The target is a bacterial SinR family protein, or possibly one domain of it. Its binding site combines an exposed loop with a patch of aromatic side chains, and the binder is a nanobody.

Target sequence: MSALLIAYDLNKPGQNYDELFEQIQKMGAWWHYLDSTWVIDTHLTVEDVSNRLRAVIDESDRLLVLDVTGDKRGGWLEQDAWDWLNKHM

Starting nanobody: EVQLVESGGGLVQPGRSLTLSCAASGFTSRIIEMGWYRQAPGKQRELVAAISRVNTNYADSVKGRFTISRDNAKNSIYLQMNSLRPEDTALYYCAALAGGRDIRTYWGQGTQVTVSS

Structure prediction before any mutation:
Amino acid sequence: MSALLIAYDLNKPGQNYDELFEQIQKMGAWWHYLDSTWVIDTHLTVEDVSNRLRAVIDESDRLLVLDVTGDKRGGWLEQDAWDWLNKHM
Amino acid sequence: EVQLVESGGGLVQPGRSLTLSCAASGFTSRIIEMGWYRQAPGKQRELVAAISRVNTNYADSVKGRFTISRDNAKNSIYLQMNSLRPEDTALYYCAALAGGRDIRTYWGQGTQVTVSS
Repeated sequence: MSALLIAYDLNKPGQNYDELFEQIQKMGAWWHYLDSTWVIDTHLTVEDVSNRLRAVIDESDRLLVLDVTGDKRGGWLEQDAWDWLNKHM
Repeated sequence: EVQLVESGGGLVQPGRSLTLSCAASGFTSRIIEMGWYRQAPGKQRELVAAISRVNTNYADSVKGRFTISRDNAKNSIYLQMNSLRPEDTALYYCAALAGGRDIRTYWGQGTQVTVSS
């Protein structure tokens, strides 16, 4: 299992992005405490996730997927957000 | 409580103009984008125009005739509809994509636009 960070810029308002959100949520336990950033706990690789999500976004969108398993973290979030990261990263 | 309230619909003659308004209230999360959709009887709901912080998007059938805009207070959007045609007749819905933990699209009740002689 790996923790993968997913970040995007969605650039075509009115595009049906529900499929993007549904695909992310199907890939494993998910974290969404920032508008354009998710973390998922998954057996999928960075390449698998990147390829699947590219298929459901617009060509004007931007997408980044990083493996962040076991990485250091810091910031300003509610406690539930930190609890999830502590458990799954 | 989250609400989207459309107004400004009505009966107008072809070639005339109409302005729709949508006021958003009760959102506790940031609104990522808002838009106007329409549905004519017997047809699927379709995008008319949408606006985010960085971009707008228009259906091809309305480009050059309709303009979406956003209030500086970020609680309302408008649709200026010029050169109206009978095929623009539809129920017009406001929609907002809200962020937060459970990302979700919210819909208004709709306002009717009828373009007829």

Every structure and binding effect described here is predicted by computation, not measured. Numbering is sequential along each chain and follows no antibody scheme.

At the start, the binder surrounds Pro13 of the target loop with Glu33 from CDR1 and Ala50, Ser52, Asn55 and Asn57 from CDR2. CDR3 covers the target's Phe21, His32, Tyr33 and Trp38. Each variant is built on and compared with the reference, meaning the best design so far.

The first variant changes Ile103 to Pro in CDR3, and it ranks far better. Proline rests against the same target residues as isoleucine: Phe21, His32 and Trp38. The gains appear next door, where binder Asp102 now hydrogen-bonds to target Gln25 and touches Trp30, and the backbone of binder Thr105 bonds to target Asp18. Proline restricts backbone rotation, so it plausibly holds CDR3 in a shape that suits this surface. This variant becomes the reference.

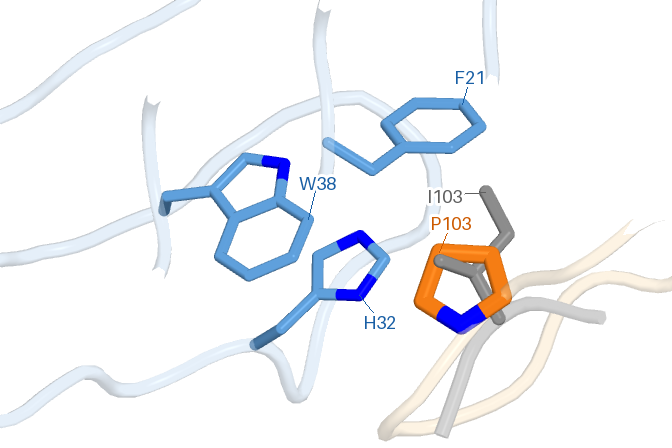
Ile103 to Pro, with the old side chain in gray, the new one in orange, and target Phe21, His32 and Trp38 in blue. Dashes in these pictures mark polar contacts in a single prediction; the text goes by what most predictions agree on, which may be fewer bonds.

Changing Ala50 to Leu in CDR2 gives a variant that ranks far worse. The alanine methyl group lies against target Pro13, and with leucine no reliable complex is predicted. There is probably too little room for the larger side chain. The reference stays as it is, as it does whenever a variant ranks worse.

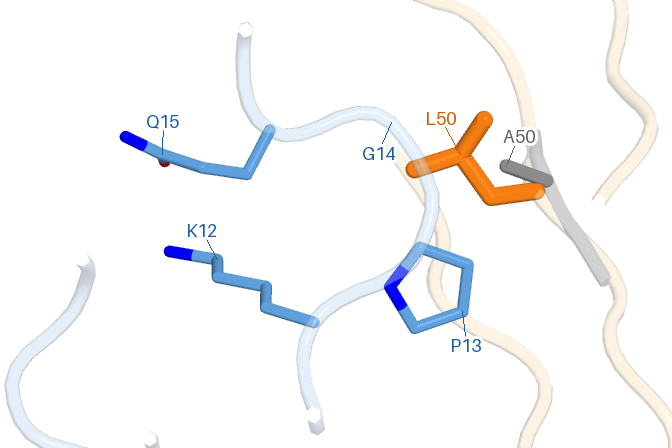
Ala50 to Leu, overlaid on the reference pose beside target Lys12, Pro13, Gly14 and Gln15.

Ala50 to Met and Asn57 to Tyr in CDR2, with Leu97 to Val in CDR3, are predicted to make binding much weaker. In the reference, binder Ala50 and Asn57 both touch target Pro13, with Asn57 hydrogen-bonding to its backbone, while binder Leu97 meets target Tyr17 and Phe21. The variant has no convincing placement. Crowding at the loop and valine's shorter reach could each contribute.

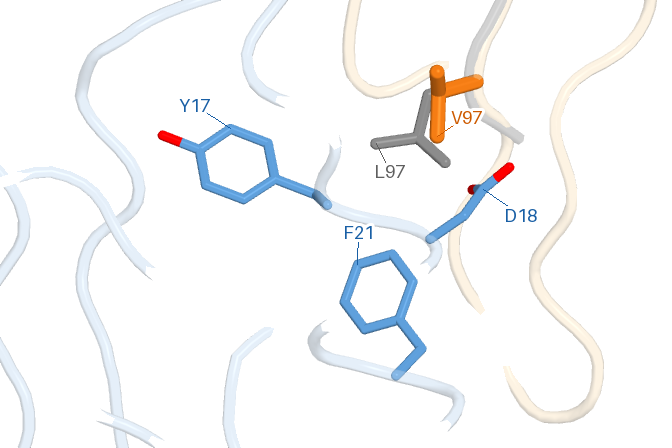
Leu97 to Val, overlaid on the reference pose near target Tyr17, Asp18 and Phe21.

A variant combining Ala50 to Leu with the CDR3 substitutions Arg101 to Asn and Asp102 to Leu ranks far worse. Binder Arg101 ordinarily lies against target Tyr33 and forms a salt bridge with Glu78. Asparagine is shorter and neutral, and leucine at 102 cannot hydrogen-bond to target Gln25 through its side chain. No dependable pose emerges, but Leu50 alone already has that effect.

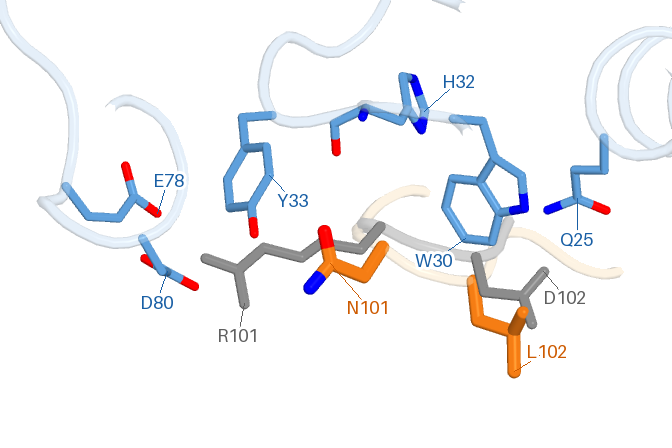
Arg101 to Asn and Asp102 to Leu, overlaid on the reference pose near target Gln25, Trp30, Tyr33 and Glu78.

With Arg30 to Gly and Glu33 to Trp in CDR1, plus Arg101 to Gly, the design ranks far worse. These substitutions remove the side chains that respectively form a salt bridge with target Asp35, bond to the Gly14 backbone and cover target Tyr33. The complex becomes too uncertain to interpret, and the loss cannot be divided among the three.

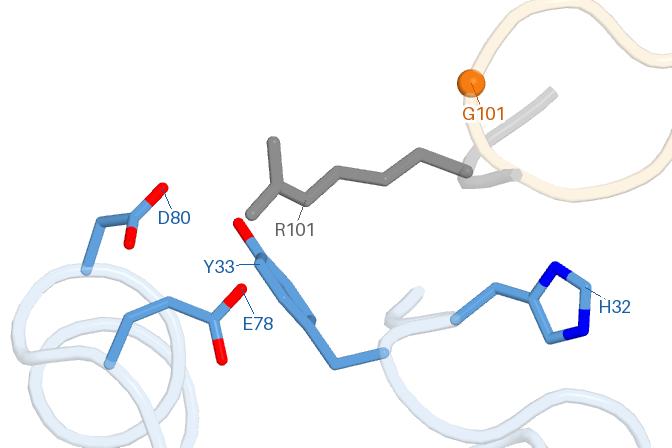
Arg101 to Gly, overlaid on the reference pose near target His32, Tyr33, Glu78 and Asp80.

Next come Glu33 to Trp, Arg101 to Gly and Pro103 to Ile, and predicted binding is much weaker. Tryptophan puts a bulky ring where glutamate meets target Pro13 and Gly14, while CDR3 gives up both Arg101 and its proline. With no trustworthy structure and changes on both sides of the interface, the tryptophan's own effect remains unknown.

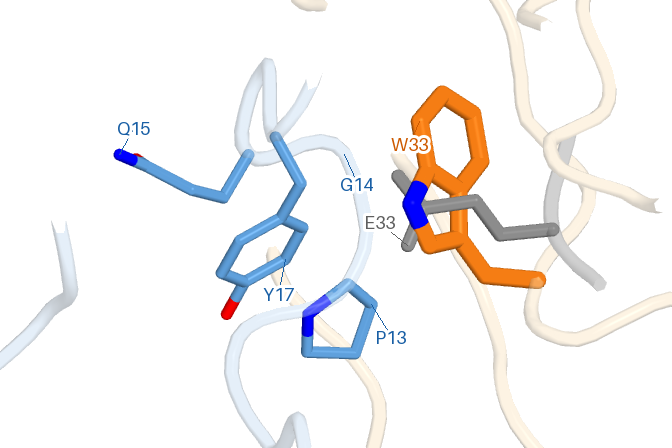
Glu33 to Trp beside target Pro13, Gly14, Gln15 and Tyr17.

Substituting Arg30 to Ser, Ala50 to Ser and Ile51 to Gln produces a far worse ranking. Serine at 30 has no charge to pair with target Asp35, and serine at 50 brings a hydroxyl to the nonpolar ring of target Pro13. Binder Ile51, in CDR2, only grazes that ring, so any effect there may be on the nanobody's own packing. These are inferences, since the variant finds no clear binding mode.

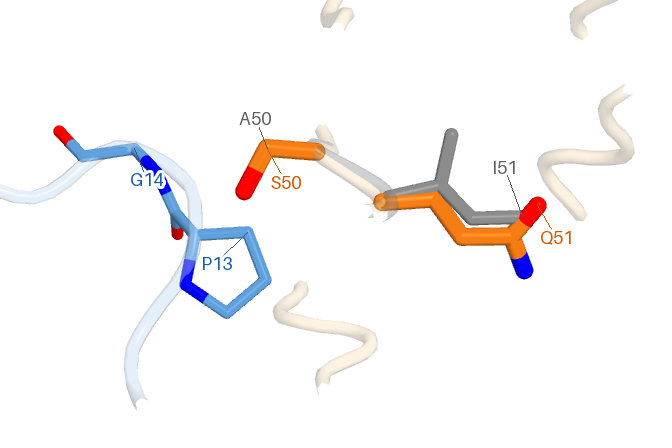
Ala50 to Ser and Ile51 to Gln, overlaid on the reference pose beside target Pro13 and Gly14.

The combination of Arg30 to Gly, Arg101 to Gly and Pro103 to Ile ranks far worse. The arginines that pair with target Asp35 and Glu78 are gone, and the binder cannot be placed reliably. Adding two glycines while removing a proline may also loosen the binding loops, which makes them more costly to order against the target.

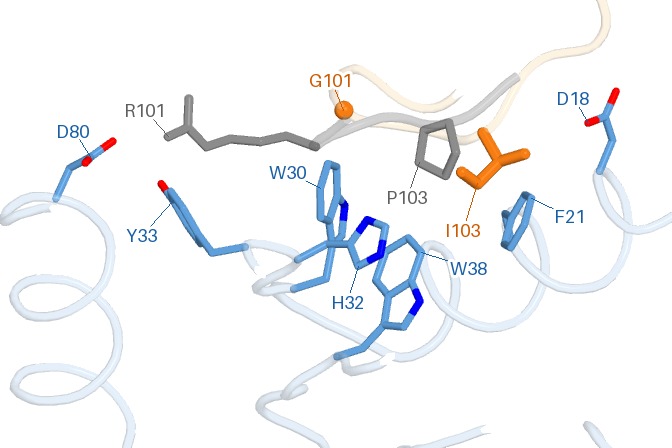
Arg101 to Gly and Pro103 to Ile, overlaid on the reference pose near target Phe21, His32, Tyr33 and Trp38.

A design carrying Arg30 to His, Ile51 to Tyr and Pro103 to Asp is predicted to bind much more weakly. Aspartate would put a charge where proline nestles against target Phe21, His32 and Trp38, and burying a carboxylate is usually costly. Histidine, being mostly neutral, is also a poorer partner for target Asp35. No credible complex is available to distinguish these effects from that of the tyrosine.

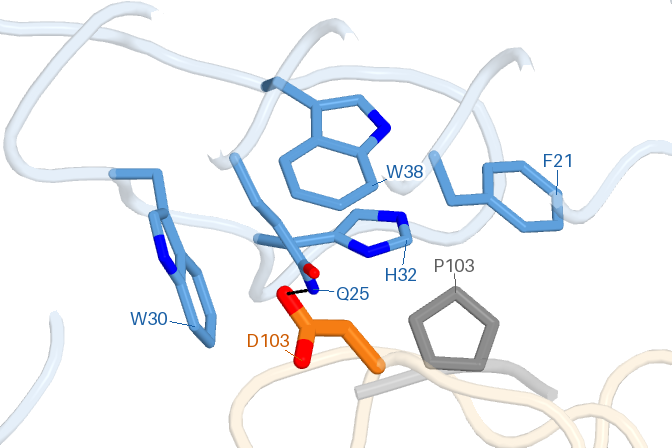
Pro103 to Asp among target Phe21, Gln25, Trp30, His32 and Trp38.

Thr56 to Phe and Asn57 to Thr in CDR2, together with Arg104 to Asn in CDR3, rank far worse. Binder Thr56 and Arg104 only brush target Pro13 and Asp18, respectively, whereas Asn57 lies along target Lys12 and Pro13 and bonds to the latter's backbone. Losing that amide is the natural suspect, although it is not tested alone and the variant's pose is uncertain.

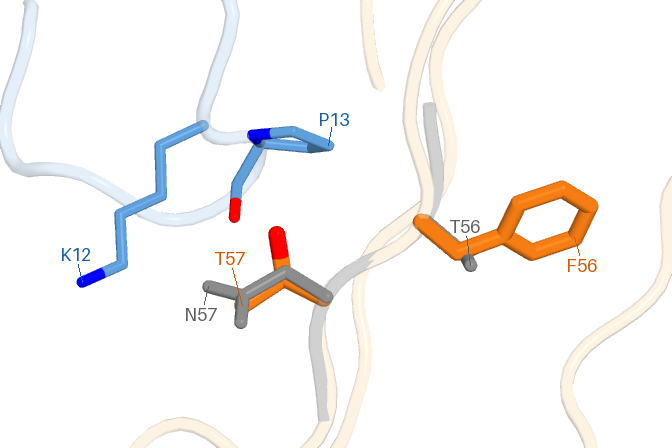
Asn57 to Thr and Thr56 to Phe, overlaid on the reference pose beside target Lys12 and Pro13.

The single CDR2 substitution Ser52 to Val ranks far worse. Serine touches target Pro13, and valine extends that contact to Asn11 and Lys12. Elsewhere, however, binder framework residue Tyr37 loses its hydrogen bond to the target Gly14 backbone, and binder Asn57 no longer meets target Lys12. Valine branches close to the backbone and may nudge the target loop out of position. Extra contact at one residue can come at its neighbours' expense.

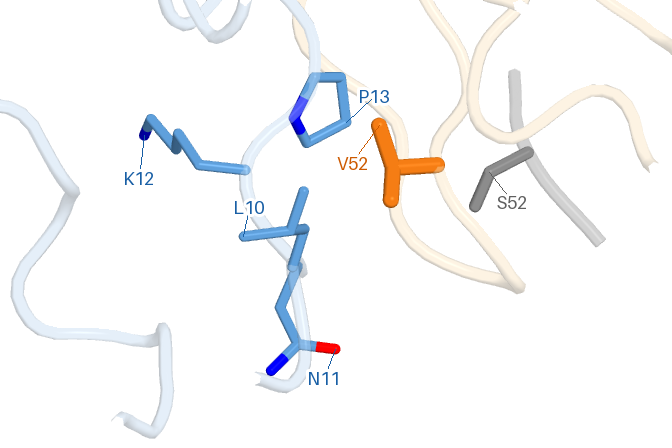
Ser52 to Val beside target Leu10, Asn11, Lys12 and Pro13.

When Glu33 to Tyr, Ser52 to Tyr and Asp102 to Thr are made together, the variant ranks worse. The binder's new Tyr33 contacts target Pro13, Gly14 and Tyr17, and bonds to the backbone of Gln15 instead of Gly14. Binder Tyr52 still touches target Pro13, so bulk at 52 does not by itself prevent docking. Binder Thr102 stays against target Trp30 but lacks the bond to Gln25, and binder Asn55 loses its bond to the target Asn11 backbone. The lost hydrogen bonds may outweigh the added packing.

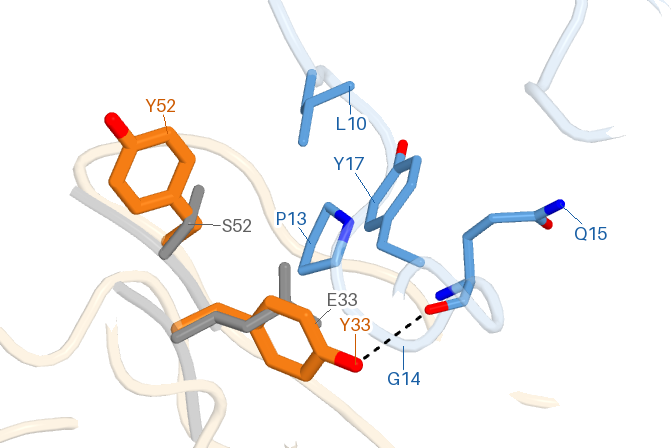
Glu33 to Tyr and Ser52 to Tyr near target Leu10, Pro13, Gly14, Gln15 and Tyr17.

On its own, Arg101 to Gly is predicted to weaken binding greatly. Glycine could in principle keep the backbone hydrogen bond to target His32, but it has no side chain for target Tyr33 or Glu78, and it probably makes CDR3 more flexible. No well-defined complex remains. This substitution could therefore account for the earlier losses that include it, which leaves its companions in those variants hard to judge.

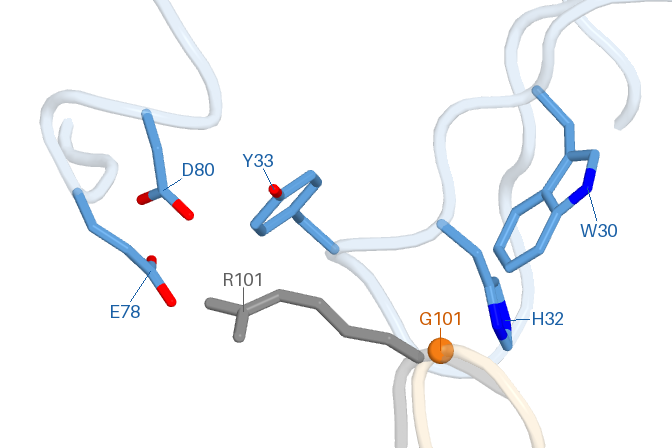
Arg101 to Gly, overlaid on the reference pose near target Trp30, His32, Tyr33 and Glu78.

Within CDR3, Arg101 to Gly, Pro103 to Leu and Thr105 to Met together rank far worse. Leucine lacks proline's constraint at the aromatic patch, and methionine lacks the hydroxyl with which threonine bonds to target Asp18. The binding geometry is unresolved, as it is with Gly101 alone, so neither of these costs is established.

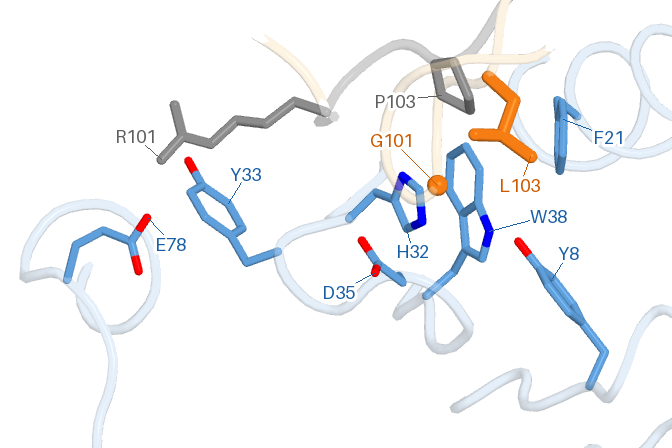
Arg101 to Gly and Pro103 to Leu, overlaid on the reference pose near target Phe21, His32, Tyr33 and Trp38.

For Arg30 to Gln, Ser52 to Lys and Asp102 to Asn, the prediction is much weaker binding. Glutamine cannot form the salt bridge to target Asp35, and lysine brings a long, charged chain next to target Pro13. Asparagine looks milder because it could still bond to target Gln25, but there is no reliable pose in which to check.

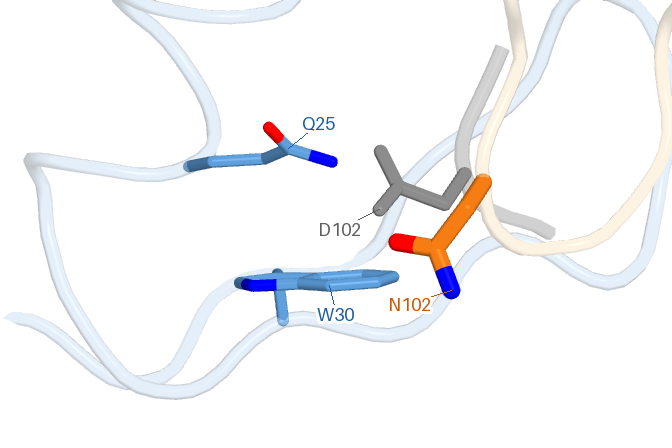
Asp102 to Asn beside target Gln25 and Trp30.

Changing only Leu97 to His in CDR3 leaves the design ranking far worse. Leucine offers a nonpolar surface to the rings of target Tyr17 and Phe21, and with histidine the binder has no settled position. The flat, more polar imidazole probably fits this hydrophobic contact poorly and may be buried without a hydrogen-bond partner.

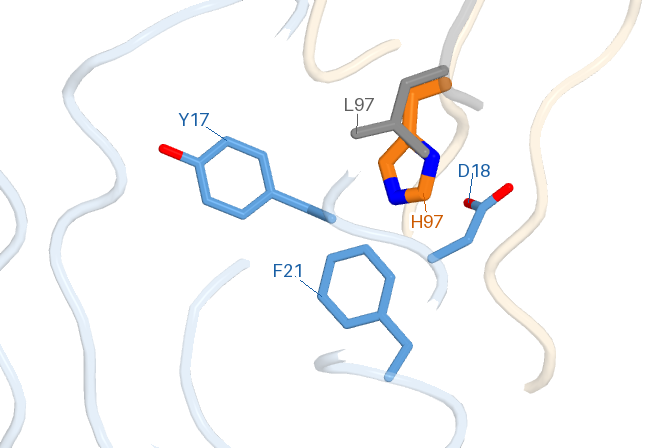
Leu97 to His beside target Tyr17, Asp18 and Phe21.

A variant with Arg30 to Lys, Ile51 to Phe and Asp102 to Phe ranks better and becomes the reference. Lysine keeps the salt bridge to target Asp35 and also packs against it. Binder Phe51, like isoleucine, scarcely reaches target Pro13. Binder Phe102 gives up the bond to target Gln25 and sets an aromatic ring against Trp30, plausibly a better match for tryptophan than a carboxylate. Meanwhile, binder Glu33 gains contact with target Tyr17, binder Ser52 loses its packing against target Pro13, and binder Arg101 loses its salt bridge to target Glu78. No single substitution can be credited with the gain.

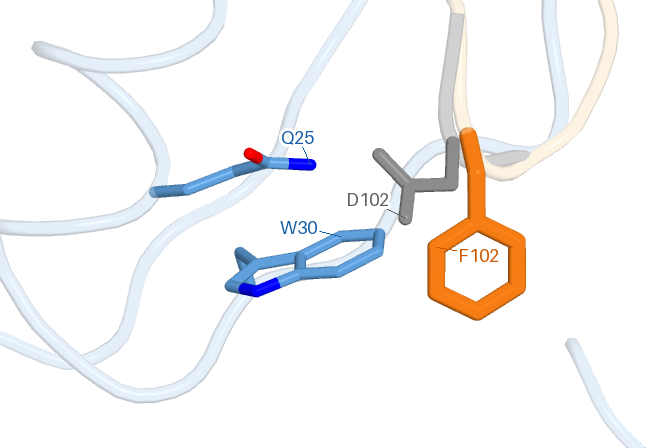
Asp102 to Phe beside target Gln25 and Trp30.

This is the best design overall, carrying Arg30 to Lys, Ile51 to Phe, Asp102 to Phe and Ile103 to Pro. It ranks far better than the start, and its interface is predicted with moderate confidence.

Final nanobody: EVQLVESGGGLVQPGRSLTLSCAASGFTSKIIEMGWYRQAPGKQRELVAAFSRVNTNYADSVKGRFTISRDNAKNSIYLQMNSLRPEDTALYYCAALAGGRFPRTYWGQGTQVTVSS

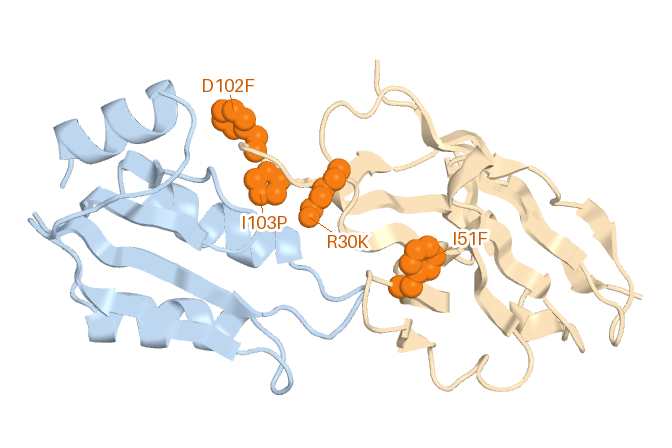
The final complex, with the target in pale blue, the binder in pale orange, and side chains that differ from the start as orange spheres.

At the target's aromatic patch, the predictions favor a CDR3 with proline at 103 against target Phe21, His32 and Trp38, nonpolar leucine at 97 against Phe21, and arginine at 101 along Tyr33. Each preference is supported by a single substitution, although the arginine's salt bridge appears dispensable. Binder Thr105 adds hydrogen bonds to target Asp18. A positive charge at 30 for target Asp35 and an aromatic ring at 102 for target Trp30 also look suitable, but that evidence comes only from combined changes.

At the target's Pro13 loop, the predictions favor small alanine at binder position 50 and serine at 52, with the polar side chains of binder Glu33, Tyr37, Asn55 and Asn57 bonding to the target backbone. They most clearly disfavor bulk at 50, valine at 52, histidine at 97 and glycine at 101.